Side-chain recognition at the surface of a cyanobacterial phosphatase-like domain

The target was a beta-lactamase hydrolase-like protein from Cyanophyceae, represented by a sequence that may cover only its phosphatase-like domain. The site consisted mainly of helical surface near the C-terminus, bordered by loops.

Target sequence: MSNSKKVSENLSTGGQVTPEELQQLAQEGFKSVLNLRSPDEAGFLNDEQQQAEEAGLEYANIPLKPSQANQELTELAIEKIENLPKPILIHCAAGARAGGIALIATAVNEGLTYEQITQRASELGINLEQPHLKQFLLDKYITDQAEKA

Starting minibinder: HFFRRFGRRRRRRFVRGLFRLFRRLFRLLRRNRPRLPPETYQRMLDVMYAMFEFLMRLARRFQ

Structure prediction before any mutation:
Amino acid sequence: MSNSKKVSENLSTGGQVTPEELQQLAQEGFKSVLNLRSPDEAGFLNDEQQQAEEAGLEYANIPLKPSQANQELTELAIEKIENLPKPILIHCAAGARAGGIALIATAVNEGLTYEQITQRASELGINLEQPHLKQFLLDKYITDQAEKA
Amino acid sequence: HFFRRFGRRRRRRFVRGLFRLFRRLFRLLRRNRPRLPPETYQRMLDVMYAMFEFLMRLARRFQ
């Protein structure tokens, strides 16, 4: 998968995958795919689940809209990442939503400080202006600061 | 420079109090999300994030 970006040891991100790319992911040792596109989104592939499973990949879909923060769906996406077999590819249309969600998952798993997550985003080219990422950063790090001794 | 007269402990308590107030404001925004047009909620979230970044800079100065 030539256009994927590795965000952490077991988390890679990318844009929309083709059936051929799903086969390639399986050959590269990936175990699962998390699709963040909404079914009503232009270019959503209704047969992707079948194509992933035929390639031997576990599949989940969490429909995150790119323009609107949704804490409940973000938390569900993180839960799916925790529970799906690794390595995992997280994807959307162009990769931006996937990058943000993968960064959140990494921050939770590694206990990153605000400074560490912003540095990591810069290194990976992940845009912090995404609605889902802003909501997570506020929720997590306001609380951390309010509870410091 | 009003805050130069404060000891390190007082400055830390002041900053923590600001974050506690800010946390209450953020939670109020989240609670009211269903009553807001999605675009309005997002604009308010952007403002909250800018304020958060300012407060983080203040916190570093007062360490």
């Amino acid at each position: 998968m030539s256009n994927s970006k590795k965000v952490s040891e077991n988390l890679s991100t990318g844009g929309q995958v083709t059936p051929e790319e799903l086969q390639q992911l399986a050959q590269e040792g990936f175990k699962s795919v998390l699709n963040l596109r909404s079914p009503d989104e232009a270019g959503f592939l209704n047969d992707e689940q079948q194509q992933a499973e035929e390639a031997g990949l576990e599949y989940a879909n969490i429909p995150l809209k790119p323009s609107q923060a949704n804490q409940e769906l973000t938390e569900l996406a993180i839960e799916k990442i925790e529970n799906l077999p690794k390595p995992i590819l997280i994807h959307c249309a162009a990769g931006a939503r996937a990058g943000g969600i993968a960064l959140i998952a990494t921050a939770v798993n590694e206990g990153l400080t605000y400074e560490q997550i912003t540095q990591r985003a810069s290194e990976l080219g992940i845009n912090l202006e995404q609605p889902h990422l802003k909501q997570f950063l506020l929720d997590k790090y306001i609380t951390d600061q309010a509870e410091k001794a | 420079h009003f805050f130069r007269r404060f000891g390190r402990r007082r400055r830390r308590r002041f900053v923590r109090g600001l974050f506690r107030l800010f946390r209450r404001l953020f939670r109020l925004l989240r609670r009211n999300r269903p009553r807001l047009p999605p675009e309005t909620y997002q604009r308010m979230l952007d403002v909250m994030y800018a304020m958060f970044e300012f407060l983080m800079r203040l916190a570093r100065r007062f360490q």

All structures and binding verdicts here came from computation, not from experiment. The binder had 63 residues, so every higher residue number belongs to the target.

The binder presented two helices. From helix 1, Phe19 lay against the target's Gln145 and Ala146, and Phe22 and Phe26 against Leu138 and Ile142. From helix 2, Tyr49 and Phe52 reached Tyr114 and Leu138, while Asp46 paired with Lys134. Each mutant was built from, and compared with, the working design, the best one up to that point.

The combination R20I, R30Y, R33N and F52D was predicted to be strongly deleterious, and no reliable complex emerged. Phe52 had nestled among Tyr114, Leu138, Tyr141 and Ile142, where burying a carboxylate would probably be costly. However, the replaced arginines also had polar partners, so the cause remained open.

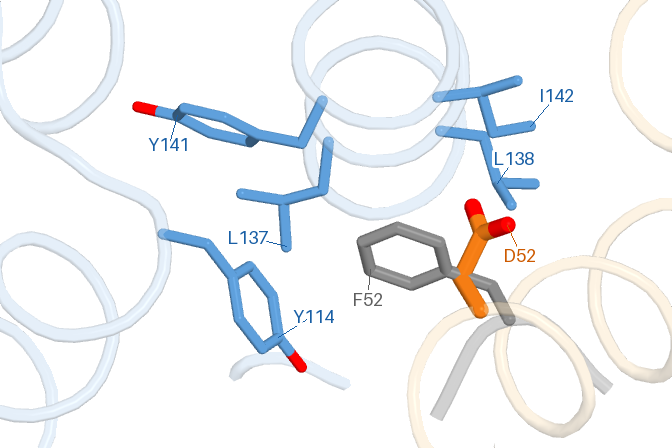
F52D, superimposed on the earlier pose, near Tyr114, Leu138 and Ile142, with the old side chain gray, the new one orange and target residues blue. Here and below, any dashes link polar atoms that lie close in one sampled model; only those that persist from model to model count as bonds in the text.

F22I with L45V was predicted to be neutral, and the starting design was retained. Ile22 kept Ile142 but lost Leu138, while Val45 exchanged Gln135 and Leu138 for Lys134. Both positions apparently tolerated smaller hydrophobic groups.

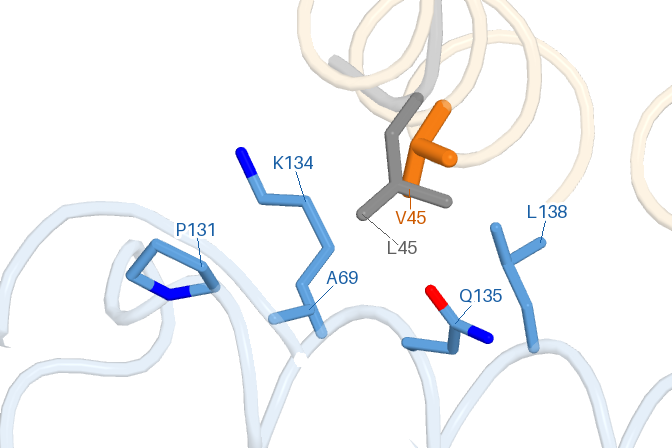
L45V beside the target's Lys134, Gln135 and Leu138.

Together, R23H, P38N, Y49H and E53I were predicted to weaken binding. Tyr49 had hydrogen-bonded to Tyr114 and touched Lys134, Leu137 and Leu138, but the smaller, more polar histidine held only Lys134. His23 also lacked the former salt bridge to Glu147. A new hydrogen bond from Asn38 to the Ser67 backbone apparently did not compensate.

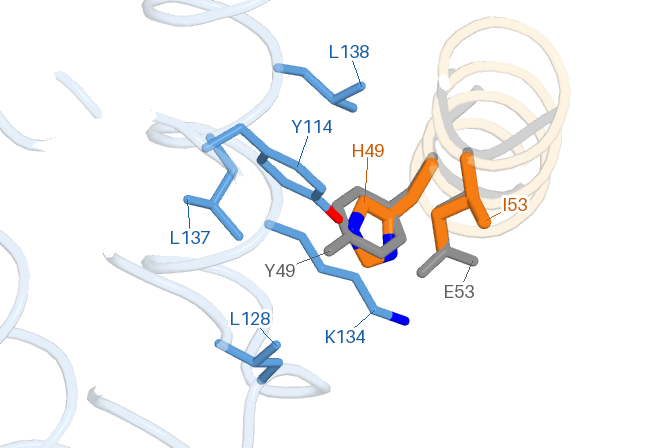
Y49H and E53I with Tyr114, Lys134, Leu137 and Leu138.

The R16F, L45F mutant was predicted to be deleterious. Phe16 touched Lys148 and Ala149 but could not reproduce the arginine's hydrogen bond to the Lys148 backbone. Phe45 added contact with Lys134, yet nearby Tyr41 lost its hydrogen bond to Gln135, perhaps because the ring crowded it.

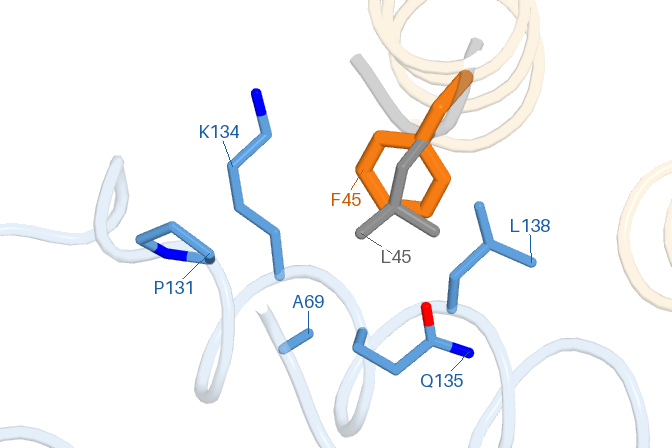
L45F among Pro131, Lys134, Gln135 and Leu138.

R23Y, F26M, L45F and F52L were predicted to weaken binding greatly, leaving no dependable pose. The mutations removed the Glu147 salt bridge and the rings at 26 and 52, both of which had covered Leu138 and Ile142. Flexible aliphatic chains may have covered that surface less well.

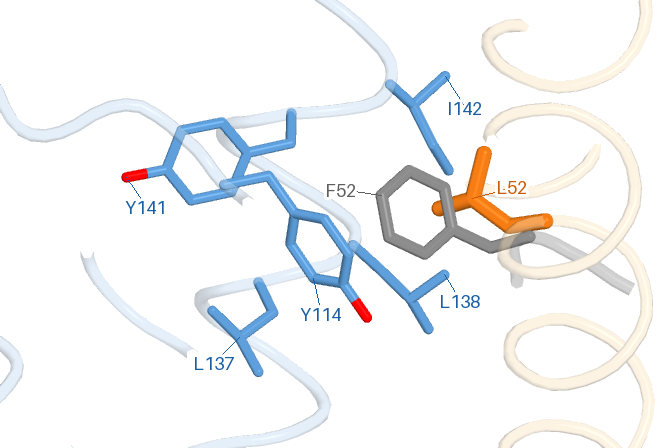
F52L, superimposed on the earlier pose, near Tyr114, Leu138, Tyr141 and Ile142.

A mutant carrying R20E, Y41R, M48K and M56K was predicted to be strongly deleterious and could not be docked with confidence. Lysines replaced methionines that had rested against Leu138 and Tyr114, plausibly bringing charge into nonpolar surroundings. The side chains that had hydrogen-bonded to the Ala146 backbone and Gln135 were replaced too.

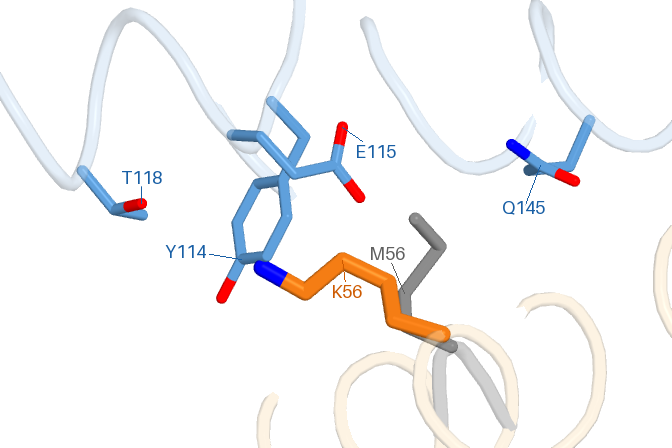
M56K, superimposed on the earlier pose, near Tyr114, Glu115 and Gln145.

The set R23E, R30Y, Y49W and M56V was predicted to strengthen binding and became the working design. Trp49 kept the tyrosine's contacts with Lys134, Leu137 and Leu138, extended to Leu128, and hydrogen-bonded to Glu129 instead of Tyr114. An indole suits such a niche, offering a broad nonpolar face and an NH donor.

Glu23 traded the Glu147 salt bridge for a hydrogen bond to Thr143, and Val56 stayed against Tyr114. Tyr30 gave up the arginine's pairing with Asp139 to lie along Gln71 and Gln135, while Arg27 engaged the Asp139 backbone. No single mutation could be credited.

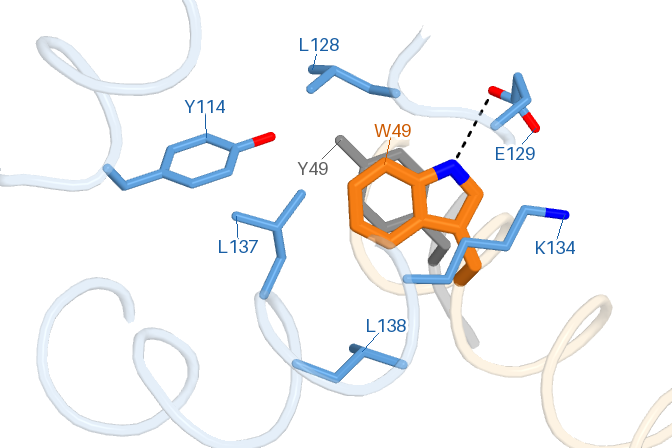
Y49W with Tyr114, Leu128, Glu129, Lys134, Leu137 and Leu138.

Adding Q42L and E53K was predicted to be beneficial, and both were carried forward. Glu53 had sat close to the like-charged Glu129, whereas Lys53 formed a salt bridge with it. Leu42 only grazed the loops, giving up the glutamine's contact with Gln68 and hydrogen bond to the Ala69 backbone. Turning repulsion into attraction was the likelier explanation, although it was not tested alone.

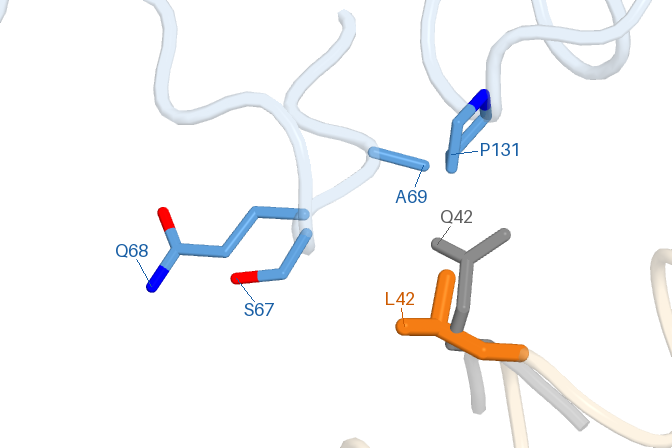
Q42L near Ser67, Gln68, Ala69 and Pro131.

The pair P38N and A59L was predicted to be neutral and was not adopted. Neither position had been in consistent contact with the target. Asn38 now hydrogen-bonded to the Ser67 backbone and Leu59 reached Ala149, but these peripheral additions seemed to be worth little.

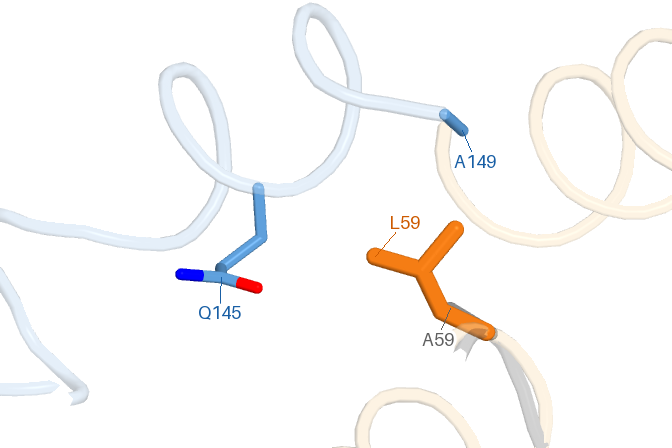
A59L near Gln145 and Ala149.

F26L with Y30Q was predicted to weaken binding. Phe26 had spanned Leu138, Asp139 and Ile142, whereas leucine reached only Leu138, suggesting that the ring's breadth mattered. Gln30 left Gln135 and merely brushed Asp139, and the salt bridge between Arg33 and Glu72 disappeared.

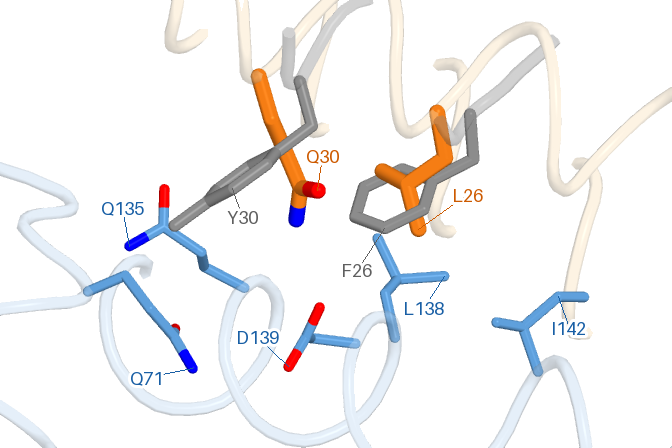
F26L and Y30Q with Gln135, Leu138, Asp139 and Ile142.

For F26Y, R35F, W49F and M51I, the predicted effect was neutral, and the working design stood. Tyr26 preserved the phenylalanine's contacts, consistent with a preference for a ring. Phe49 lost Tyr114 and the hydrogen bond to Glu129 but still lay against Lys134, Leu137 and Leu138. Positions 35 and 51 stayed clear of the target.

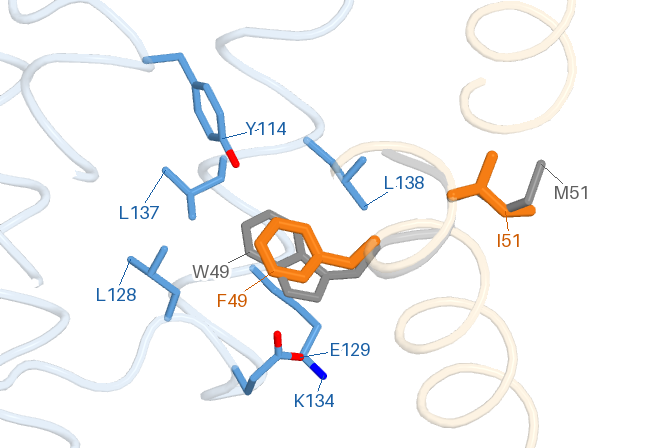
W49F and M51I with Leu128, Glu129, Lys134, Leu137 and Leu138.

The Y30Q, W49F mutant was also predicted to be neutral and was set aside. Gln30 replaced contact with Gln135 by a hydrogen bond to Asp139, and Phe49 again occupied the tryptophan's niche. The indole hydrogen bond thus appeared dispensable. The tolerance of Y30Q here also pointed to F26L as the likelier liability in their earlier pairing.

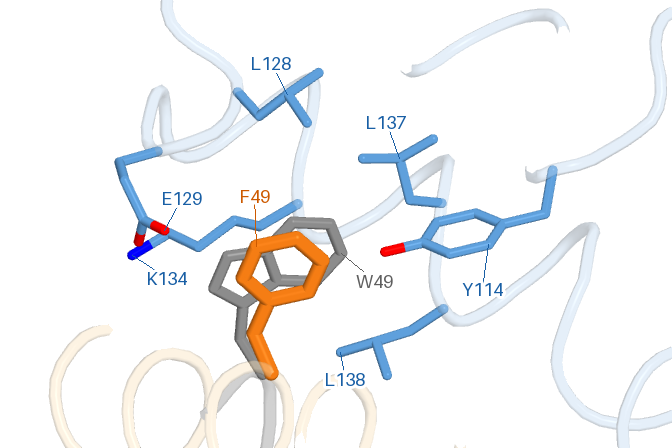
W49F with Tyr114, Glu129, Lys134, Leu137 and Leu138.

F19R and L42K together were predicted to weaken binding sharply. Phe19 had covered Gln145, Ala146 and Ala149, a small-residue surface with little to offer a cation, and arginine only skimmed Tyr141 and Gln145. Arg16 and Glu23 lost their hydrogen bonds, suggesting that this part of helix 1 had loosened. Lys42 touched Ser67.

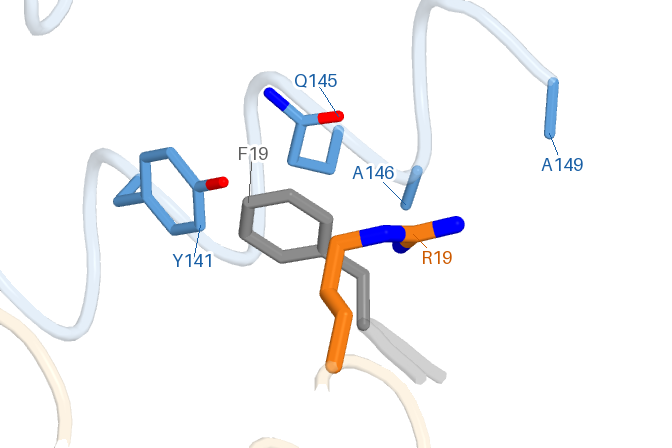
F19R near Tyr141, Gln145, Ala146 and Ala149.

Combining F22L, D46S, M48L and W49F was predicted to be strongly deleterious, with no trustworthy binding mode. W49F had been tolerated before, as had a smaller residue at 22, and Met48 had scarcely reached Leu138. Suspicion therefore fell on the loss of the salt bridge from Asp46 to Lys134, although the effects could have been cumulative.

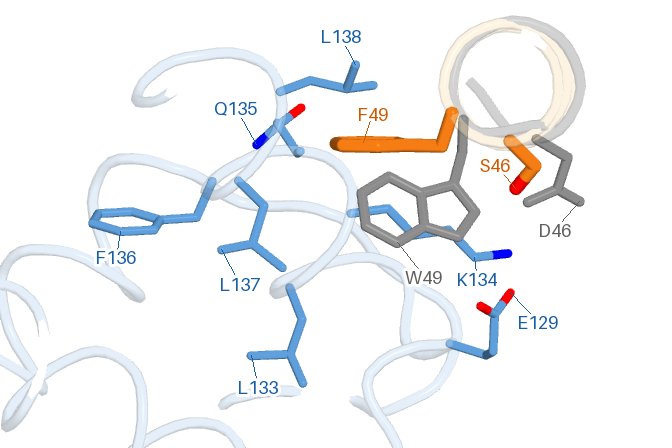
W49F and D46S, superimposed on the earlier pose, near Glu129, Lys134 and Leu138.

The mutations F19H, R33K, Y41Q and V56L were predicted to weaken binding severely. His19 hydrogen-bonded to Tyr141 but abandoned the phenylalanine's patch, and Arg16 and Glu23 again lost their hydrogen bonds. Lys33 did not maintain the Glu72 salt bridge, Gln41 let go of Gln135, and Leu56 kept Tyr114 but not Gln145. The resemblance to the F19R mutant suggested a need for a nonpolar residue at 19.

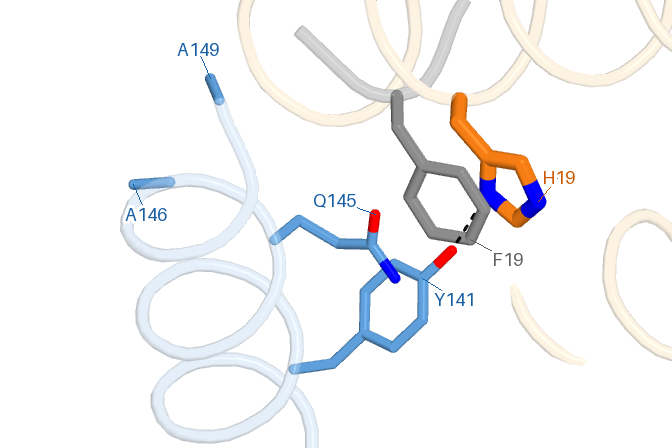
F19H near Tyr141, Gln145, Ala146 and Ala149.

R20V with F26M was predicted to be strongly deleterious. Val20 lost only a marginal contact with Ala146, and Met26 retained Leu138 and Ile142 while losing Asp139. Arg16 and Phe19 also slipped off Ala149. These modest changes did not fully explain so large a penalty.

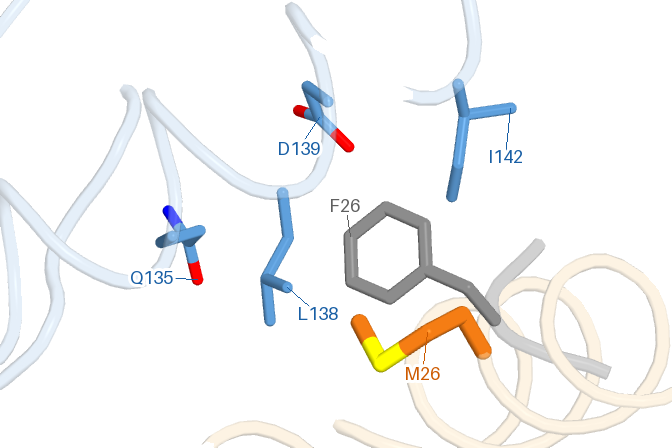
F26M beside Leu138, Asp139 and Ile142.

The set R16L, Y41L, L45V and F52L was predicted to weaken binding drastically, and no credible complex was obtained. Leucines could not supply the hydrogen bonds of Arg16 to the Ala149 backbone or Tyr41 to Gln135. Position 52 also lost the ring that had joined Tyr114, Leu138 and Gln145. L45V, tolerated earlier, was the least likely cause.

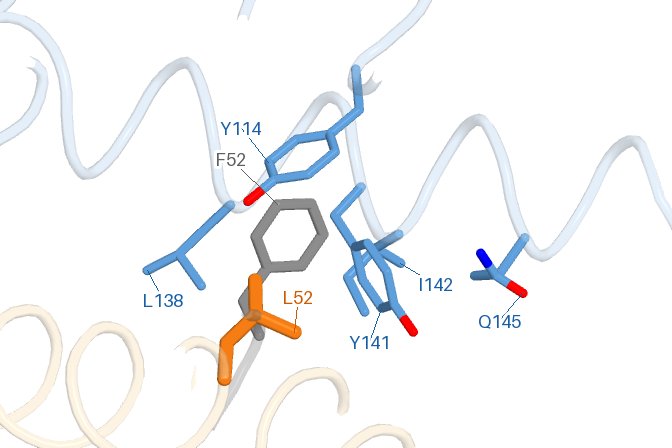
F52L with Tyr114, Leu138, Tyr141, Ile142 and Gln145.

F22L with K53H was predicted to be neutral and was not kept. Leu22, like isoleucine before it, held Ile142 and released Leu138. His53 replaced the Glu129 salt bridge with a hydrogen bond and close contact to Tyr114. Avoiding a negative charge at 53 may therefore have mattered more than forming the ion pair.

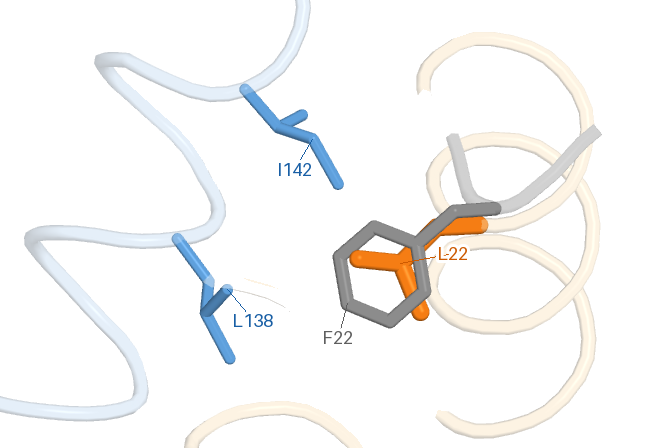
F22L beside Leu138 and Ile142.

The best design overall carried R23E, R30Y, Q42L, Y49W, E53K and M56V. It had a confidently modelled interface and was predicted to bind more strongly than the starting design.

Final sequence: HFFRRFGRRRRRRFVRGLFRLFERLFRLLYRNRPRLPPETYLRMLDVMWAMFKFLVRLARRFQ

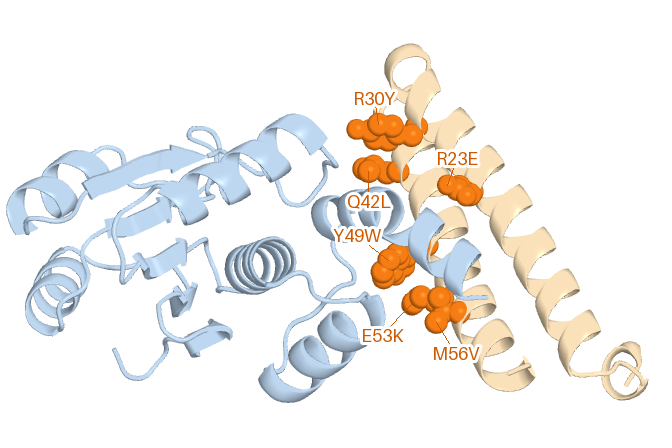
The final complex, with the target pale blue, the binder pale orange and side chains that differ from the start as orange spheres.

The predictions favored an aromatic core over the target's hydrophobic surface: Phe19 against Gln145, Ala146 and Ala149, Phe or Tyr at 26 across Leu138 and Ile142, Trp or Phe at 49 beside Leu137, and Phe52 between Tyr114 and Leu138. Positions 22 and 45 accepted smaller hydrophobic residues. Around this core, the favored design placed Asp46 opposite Lys134, Tyr41 at Gln135, Glu23 at Thr143, and arginines 16, 27 and 33 at the C-terminal backbone, Asp139 and Glu72. Position 53 suited Lys or His.

The changes to avoid, all inferred from mutants with several mutations, were polar residues at 19 or 49, loss of the rings at 26 or 52, a bulky ring at 45, removal of Asp46 or Arg20, and an acidic side chain facing Glu129.